# Shaping a nanobody against a DUF2283 domain-containing protein

This site on the DUF2283 domain-containing protein from Candidatus Methanofastidiosa posed a mixed chemical problem. Leucines and phenylalanines shared it with acids, lysines and polar strand backbone, so a binder had to cover greasy surface without leaving buried polar groups unpaired.

Target sequence: MDLLGGKLEASDKKLISYDSDCDILFVHSGYGSDEKFKGNFDVGDIVLDVSNKGKVRGIEVMNASEYLELNTDILNHLTDFEFQVNQHKNRIGITLVLIADQIKKEKDIIVPLAMALS

Starting nanobody (VHH): EVQLVESGGGLVQAGESLRLSCAASGSLRGFGVVGWYRQPPGKQREGVAAINRLGEIEYAESVKGRFAISKANAKNTVYLQMNSLRPEDTAVYYCKVSGVDDEYWGQGTQVTVSS

Predicted complex (target, then binder):
């Protein structure tokens, strides 16, 4: 690992983190083989981490309790997540499943895309 | 372009602690690695600690167990907690962000540890 040299590392580790002070939820599915961080796509309260293979691997939700309509008690006790990404002509649809023990909450996130051509 | 501003440096006695902050003027999300570097008097700049977007961390051997890097995602801010400081930790400390094709440095903050 050469983070001190600025090398962009790849990890297969799944991550879920909620910052209750700032009301921000971050989830990351980890990277696959020969896959690494490329950059992100920032729209409103949503930031999507994109890999060098063009896949969404991370989702950051700002104002998470309001955006997802979930109380902070649930957000502070999340243990797992899943998400699926569906790309459409003018938007990215994300189905996010959040898991707190035996409770599952399914939420839809819509990320508008600027159309390059009409 | 991102501007980075370090703060929290100063003069302390050996064995004391300091906490450095690096505040970004904009989003750090486009940079996969954020780190702290230092330049001791009369020496070349050297790496101290770095953290990536997934929270993976690397430390220089000379600071392991004494220094801790952390990142406040919502505040576009990176911290360096420096404990059990030694005179050899005296340096100008810089933060740096690294992306695919670019990097940006702060102006640095002086840390001086007297014996």
């Amino acid at each position: 690992m050469d983070l001190l040299g600025g090398k962009l590392e790849a990890s297969d580790k799944k991550l879920i983190s909620y910052d209750s002070d700032c009301d921000i939820l971050f989830v990351h599915s980890g990277y696959g083989s020969d896959e690494k961080f490329k950059g992100n796509f920032d729209v409103g309260d949503i930031v999507l981490d994109v890999s060098n293979k063009g896949k969404v691997r991370g989702i950051e939700v700002m104002n998470a309790s309001e955006y997802l309509e979930l109380n902070t008690d649930i957000l502070n006790h999340l243990t797992d997540f899943e998400f699926q990404v569906n790309q459409h002509k003018n938007r990215i649809g994300i189905t996010l499943v959040l898991i707190a023990d035996q409770i599952k909450k399914e939420k839809d996130i819509i990320v508008p895309l600027a159309m390059a051509l009409s | 372009e991102v501007q980075l501003v370090e703060s929290g440096g100063g003069l302390v006695q050996a064995g004391e602690s300091l906490r450095l902050s690096c505040a970004a003027s904009g989003s750090l999300r486009g940079f996969g690695v954020v780190g702290w570097y230092r330049q001791p008097p009369g020496k070349q700049r050297e790496g101290v600690a770095a953290i990536n977007r997934l929270g993976e961390i690397e430390y220089a051997e000379s600071v392991k167990g004494r220094f801790a890097i952390s990142k406040a995602n919502a505040k576009n801010t990176v911290y360096l907690q420096m404990n059990s400081l030694r005179p050899e930790d005296t340096a100008v400390y810089y933060c740096k962000v690294s992306g695919v094709d670019d990097e940006y440095w702060g102006q640095g903050t002086q840390v001086t540890v007297s014996s």

Every structure and binding effect described here was predicted by computer, not measured. Each design was compared with the parent sequence, meaning the best so far, and its substitutions were discarded unless noted. Numbering is sequential along each chain rather than following an antibody scheme.

## E56N and K96V

In CDR2, E56 hydrogen-bonded to target S11, while K96 in CDR3 had no consistent partner. E56N with K96V scored below the parent sequence and gave no reliable binding geometry. The shorter asparagine may have fallen short of S11, though either substitution could be responsible.

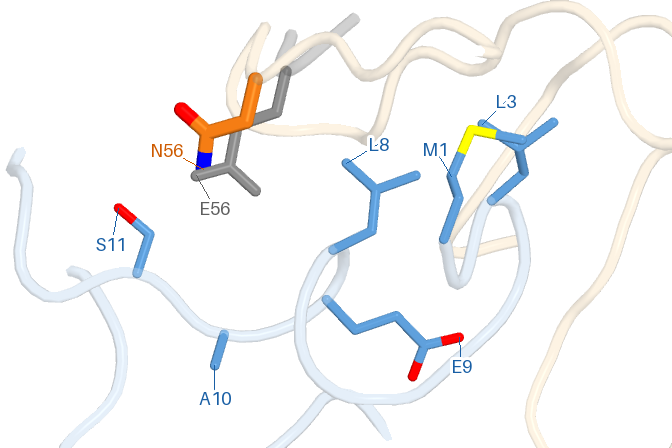
E56N near target S11, with the old side chain gray, the new one orange and target residues blue. In every panel, a dashed line is a polar contact in that particular model; a bond that most other predictions lack is treated as absent in the text.

## R53F and Y59I

Within CDR2, R53 lay against target F26 and formed salt bridges with D49 and E60; binder Y59 grazed target L4. R53F with Y59I was predicted to weaken binding, and the nanobody's placement became uncertain. Phenylalanine cannot pair with acids, a plausible cost.

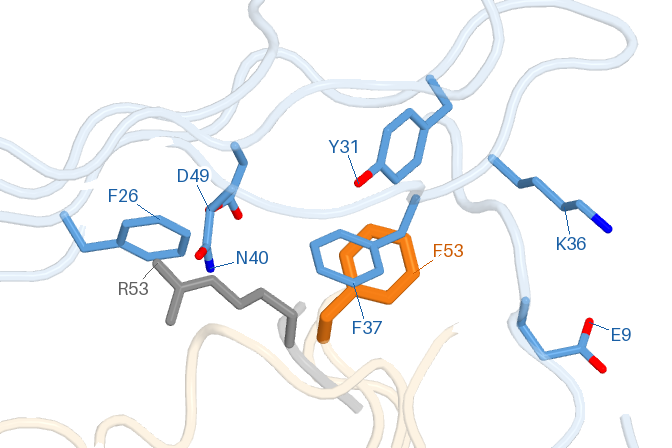
R53F overlaid on the parent pose, near target F26 and D49.

## A50P and R53Q

A50P altered a CDR2 contact with target L3 and L4, and R53Q replaced the salt-bridging arginine. The design came out behind in the prediction, without a dependable pose. Glutamine lacks the positive charge, and proline may have distorted its strand.

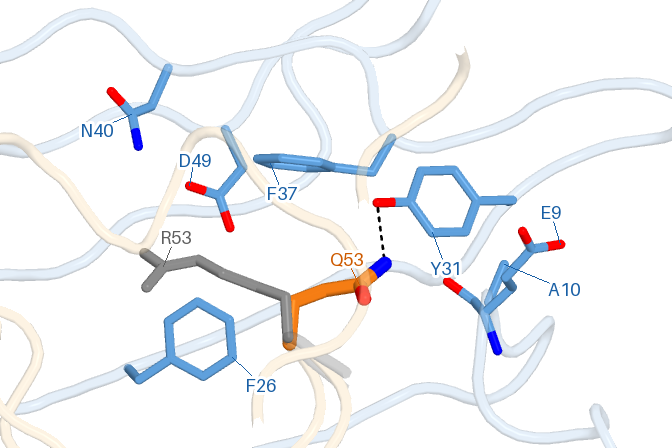
R53Q with target F26 and D49.

## N52A and R53L

N52A trimmed a CDR2 residue resting on target L3, while R53L changed the partner of target F26, D49 and E60. The pair was predicted to be harmful, and no clear complex emerged. Every replacement of R53 had removed its charge, suggesting a common cause, although none was tested alone.

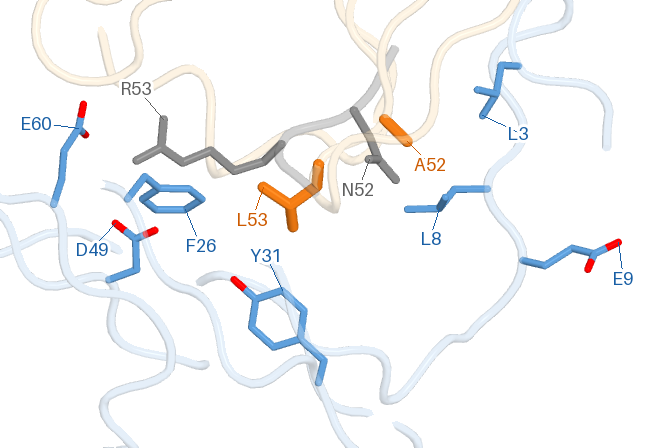
R53L and N52A with target L3, F26, D49 and E60.

## V33W and I57F

V33 in CDR1 leaned on target L3, and I57 in CDR2 skimmed target M1 and L3. With V33W and I57F, the modelled interface deteriorated. Docking was uncertain, perhaps because the larger rings did not fit.

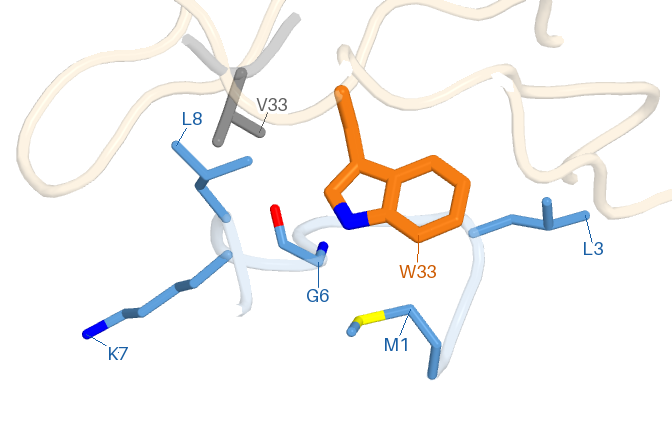
V33W with target M1, L3 and L8.

## V33L, A50K, E58Y and V100Y

V33L, A50K and E58Y changed three residues touching target L3; binder E58 also hydrogen-bonded to the target's L3 and L4 backbone, beside the like-charged D2. V100Y altered a CDR3 contact with target L8 and K38. This design scored below the parent sequence. Without a trustworthy pose, the cause remained unresolved.

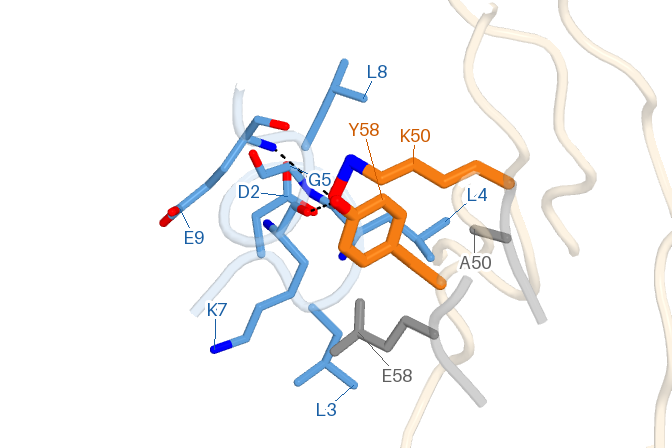
E58Y and A50K with target D2, L3 and L4.

## A50L and V100F

A50L and V100F enlarged two nonpolar residues, the first touching target L3 and L4, the second target L8 and K38. Together they were predicted to strengthen binding, and both were carried forward. The nanobody shifted, leaving L50 on target L3 and F100 on target K38. A ring can lie along lysine's hydrocarbon stem, but the contacts alone did not explain the gain.

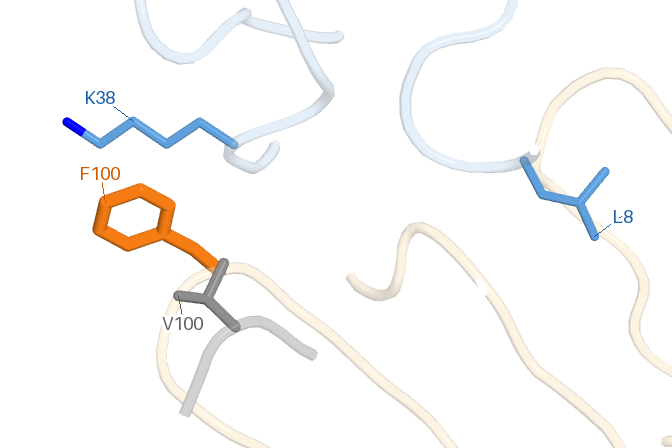
V100F with target L8 and K38.

## G30M and L50Y

G30 in CDR1 brushed target F37 and N40, while binder L50 rested on target L3. G30M with L50Y came out behind in the prediction. M30 reached target D42, and Y50 hydrogen-bonded to target D2 while contacting L4 and G5. These added contacts offered no clear reason for the decline.

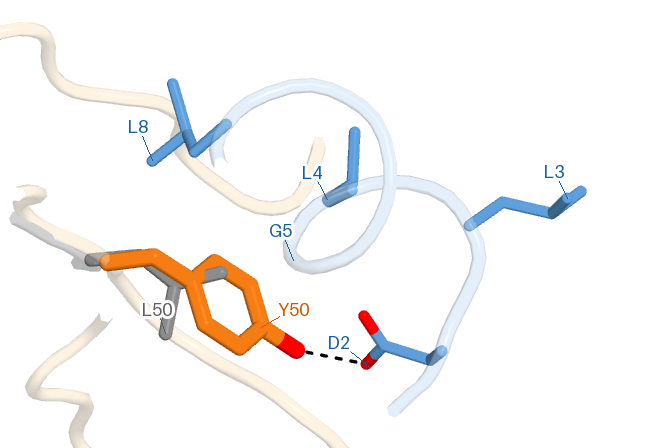
L50Y with target D2, L4 and G5.

## R29S, L50F, R53H and Y59F

R29S in CDR1 and R53H replaced two arginines paired with target E60; R53 also bridged to target D49. L50F and Y59F changed residues beside target L3. The design scored far below the parent sequence and could not be placed reliably. Losing both positive partners of the acidic patch was a likely contributor.

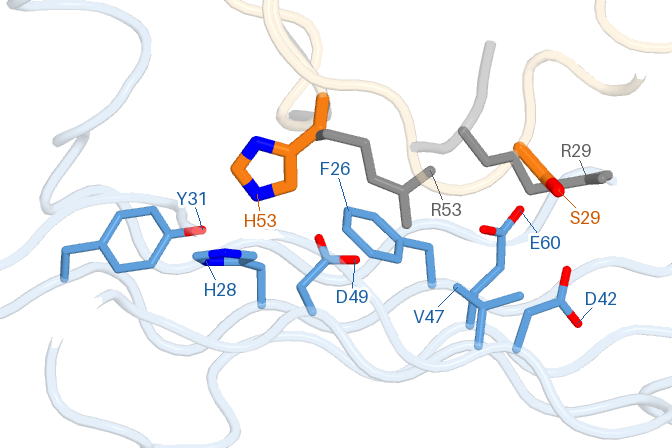
R53H and R29S overlaid on the parent pose, near target D49 and E60.

## R29D, G30A, L50I and N52D

R29D reversed a charge facing target E60, and N52D changed an amide now hydrogen-bonded to the target's L8 backbone. G30A and L50I altered residues near target N40 and L3, respectively. The combination was predicted to be very harmful, with no credible pose. Repulsion from E60 and a lost hydrogen-bond donor may both have mattered.

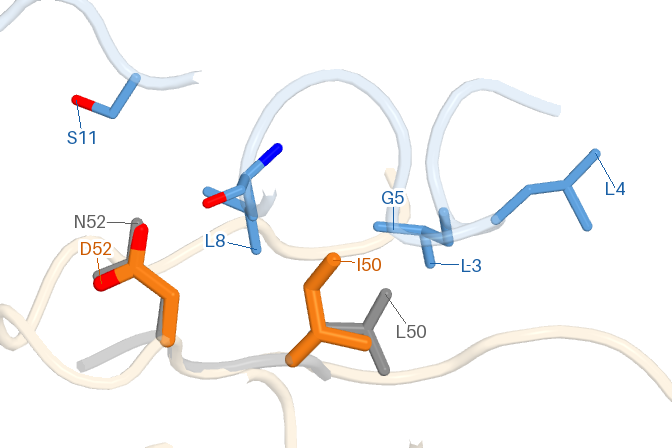
N52D and L50I overlaid on the parent pose, near target L3 and L8.

## V33P, K96S, S98H and G99N

V33P changed a residue now lying on target L8 and E9. In CDR3, K96S replaced an unengaged lysine, and S98H and G99N enlarged residues that only grazed target E9. The modelled interface improved, and all four entered the parent sequence.

P33 kept valine's contacts, while S96 brushed target M1. H98 met target M1 and F37 and hydrogen-bonded to E9; binder N99 lay on target G39 and bonded to the N40 backbone. A better-engaged CDR3 may have outweighed the loss of R53's salt bridge to target D49.

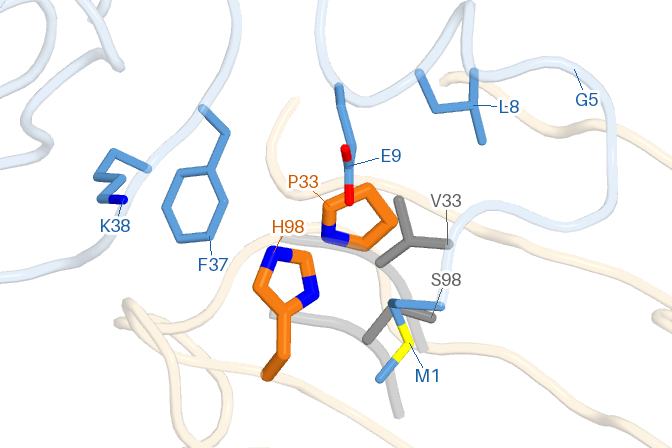
V33P and S98H with target L8, E9 and F37.

## G30M and L50A

By now the G30 backbone hydrogen-bonded to target N40, and binder L50 touched target L4. G30M with L50A came out ahead in the prediction, and both were kept. Neither new residue made much contact, but binder F31 gained target F26 and F37, and binder R29 gained target V47. The benefit was probably indirect, through a resettled CDR1. G30M had earlier lost alongside L50Y, so a joint result says little about each member.

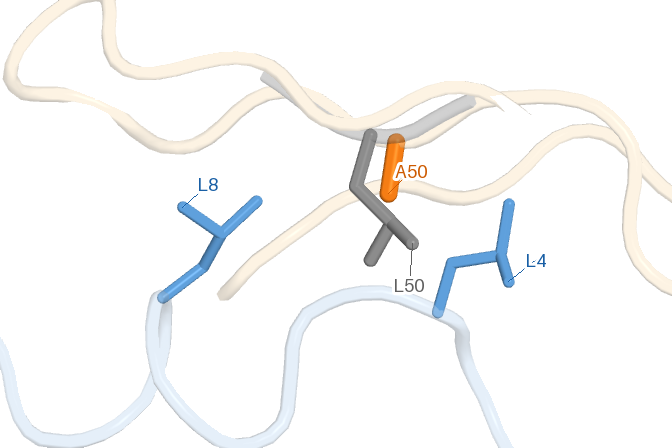
L50A with target L4 and L8.

## N52D and H98S

N52 hydrogen-bonded to the target's L8 backbone, and binder H98 sat against target F37. N52D with H98S was predicted to weaken binding greatly. D52 still touched L8 but lost the bond, S98 scarcely reached F37, and the recent CDR1 gains disappeared. Aspartate cannot donate to a backbone carbonyl, which may explain part of the drop.

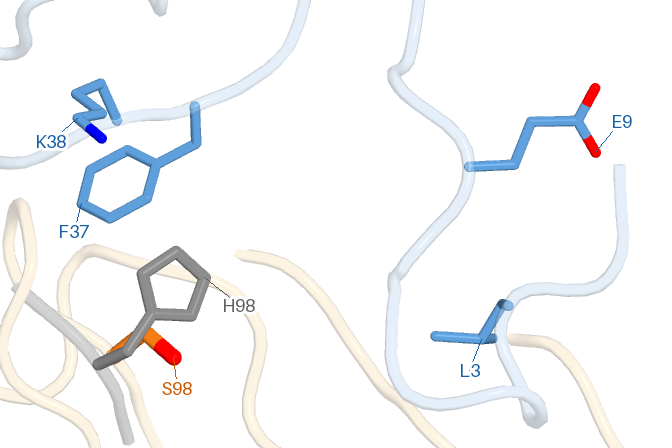
H98S with target E9 and F37.

## N99G and F100G

N99G and F100G stripped the side chains from two residues lying along target K38 to N40 and hydrogen-bonding to that backbone. The modelled interface deteriorated sharply, leaving no well-defined arrangement. Adjacent glycines probably both removed packing and loosened CDR3.

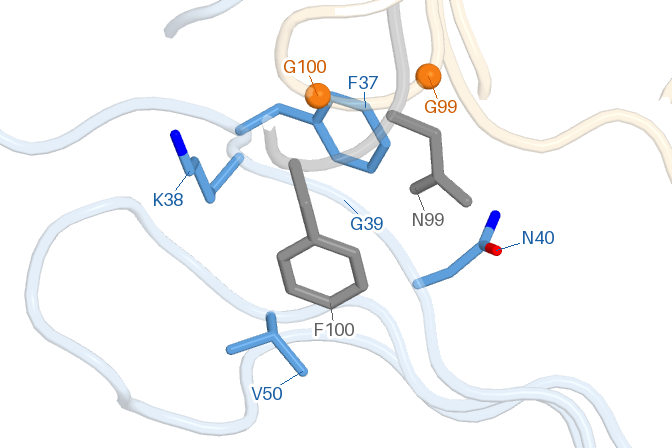
F100G and N99G with target K38, G39 and N40.

## P33D and N52L

P33 covered target L8 and E9, and binder N52 held the L8 backbone. P33D with N52L fell far behind in the prediction, and its orientation was unresolved. An acid beside target E9 would plausibly be repelled, and leucine's side chain cannot hydrogen-bond.

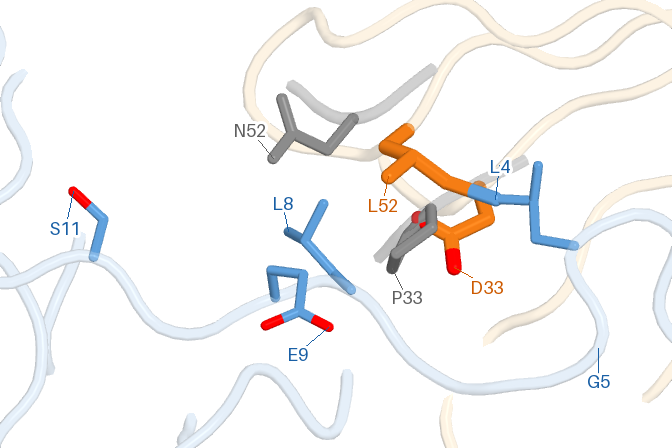
P33D and N52L with target L8 and E9.

## F31H and H98N

F31 in CDR1 nestled among target F26, F37, N40, V47, D49 and E60, while binder H98 also touched F37. F31H with H98N scored above the parent sequence and replaced it. H31 kept most of the packing and added hydrogen bonds to target D49 and E60, plus one from its backbone to N40. N98 only skimmed F37. Histidine likely suited this partly acidic pocket by offering a ring with polar nitrogens, though its effect was not isolated.

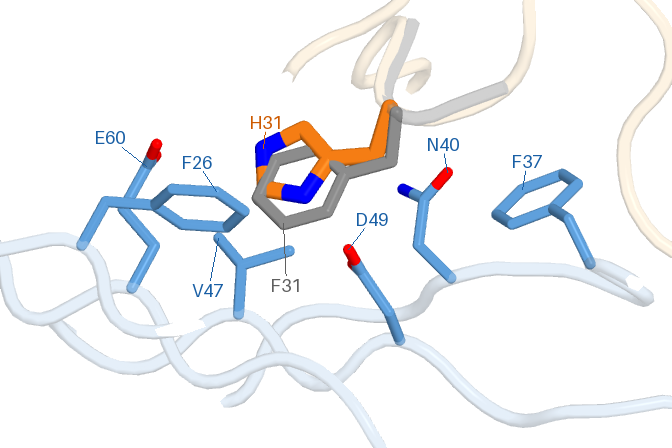
F31H with target F26, N40, D49 and E60.

## Y59M and F100W

Y59 had no lasting contact, whereas F100 ran along target K38 to F41. Y59M with F100W was predicted to be harmless but no better, so neither was kept. M59 stayed unengaged. W100 additionally reached target V50 and bonded to the N40 backbone, while binder H31 lost its bond to N40, perhaps an even trade.

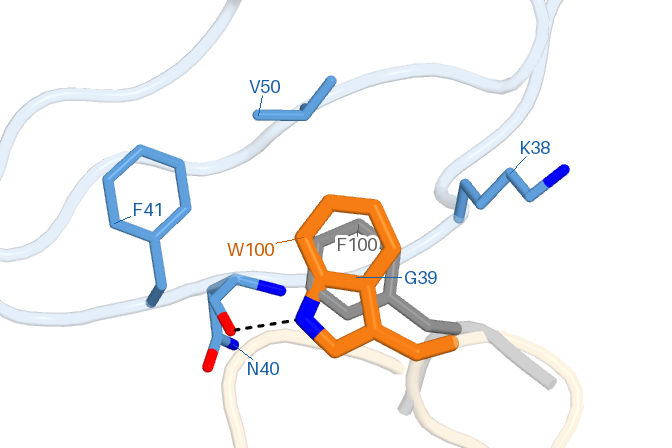
F100W with target K38, N40 and V50.

## G32S and N52S

G32 in CDR1 lightly touched target F37 and N40, and binder N52 still bonded to target L8. With G32S and N52S, the design scored far below the parent sequence. S32 grazed F37, S52 touched L8 without the hydrogen bond, and binder H31 lost its bond to N40. Serine may have been too short at position 52 or disruptive at 32, and new packing elsewhere did not compensate.

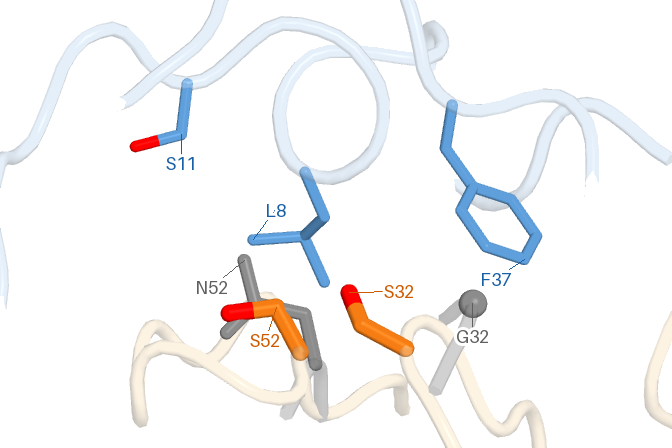
N52S and G32S with target L8 and F37.

## P33W and Y59L

P33W replaced the compact ring on target L8 and E9, and Y59L changed a residue without a regular partner. The pair was predicted to be strongly harmful, and no convincing complex formed. As with V33W, tryptophan was probably too bulky here.

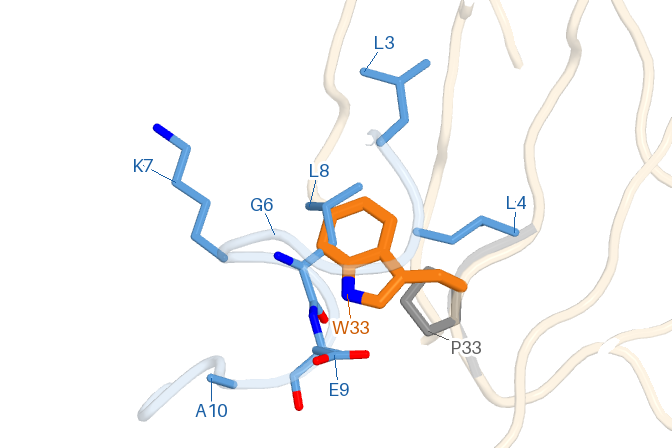
P33W overlaid on the parent pose, near target L8 and E9.

## What this target wants from a binder

The best design carried G30M, F31H, V33P, K96S, S98N, G99N and V100F, with position 50 back to alanine. It came out far ahead of the start in the prediction, with a confidently modelled interface.

Final sequence: EVQLVESGGGLVQAGESLRLSCAASGSLRMHGPVGWYRQPPGKQREGVAAINRLGEIEYAESVKGRFAISKANAKNTVYLQMNSLRPEDTAVYYCSVNNFDDEYWGQGTQVTVSS

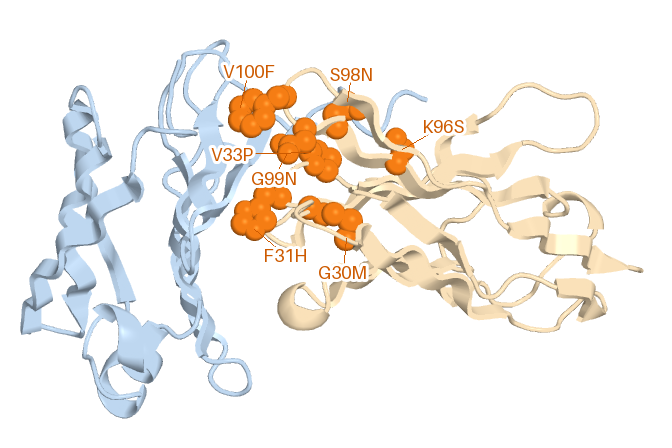
The final complex, with the target pale blue, the binder pale orange and side chains that differ from the start as orange spheres.

The predictions favored a polar ring at binder position 31, facing target D49 and E60, and arginine at 53, against target F26 and E60. Beside target L8, they favored a compact nonpolar residue at binder position 33 and asparagine at 52. Along target K38 to F41, they favored asparagine at binder position 99 and phenylalanine or tryptophan at 100. Binder R29, L54 and E56 added contacts with target V47, H28 and S11, respectively.

Designs fared worse in the predictions when they replaced R29, N52 or R53, put bulk or an acid at 33, placed aromatics at 50, or reduced 99 and 100 to glycine. Because substitutions always came in groups, these preferences remain inferences.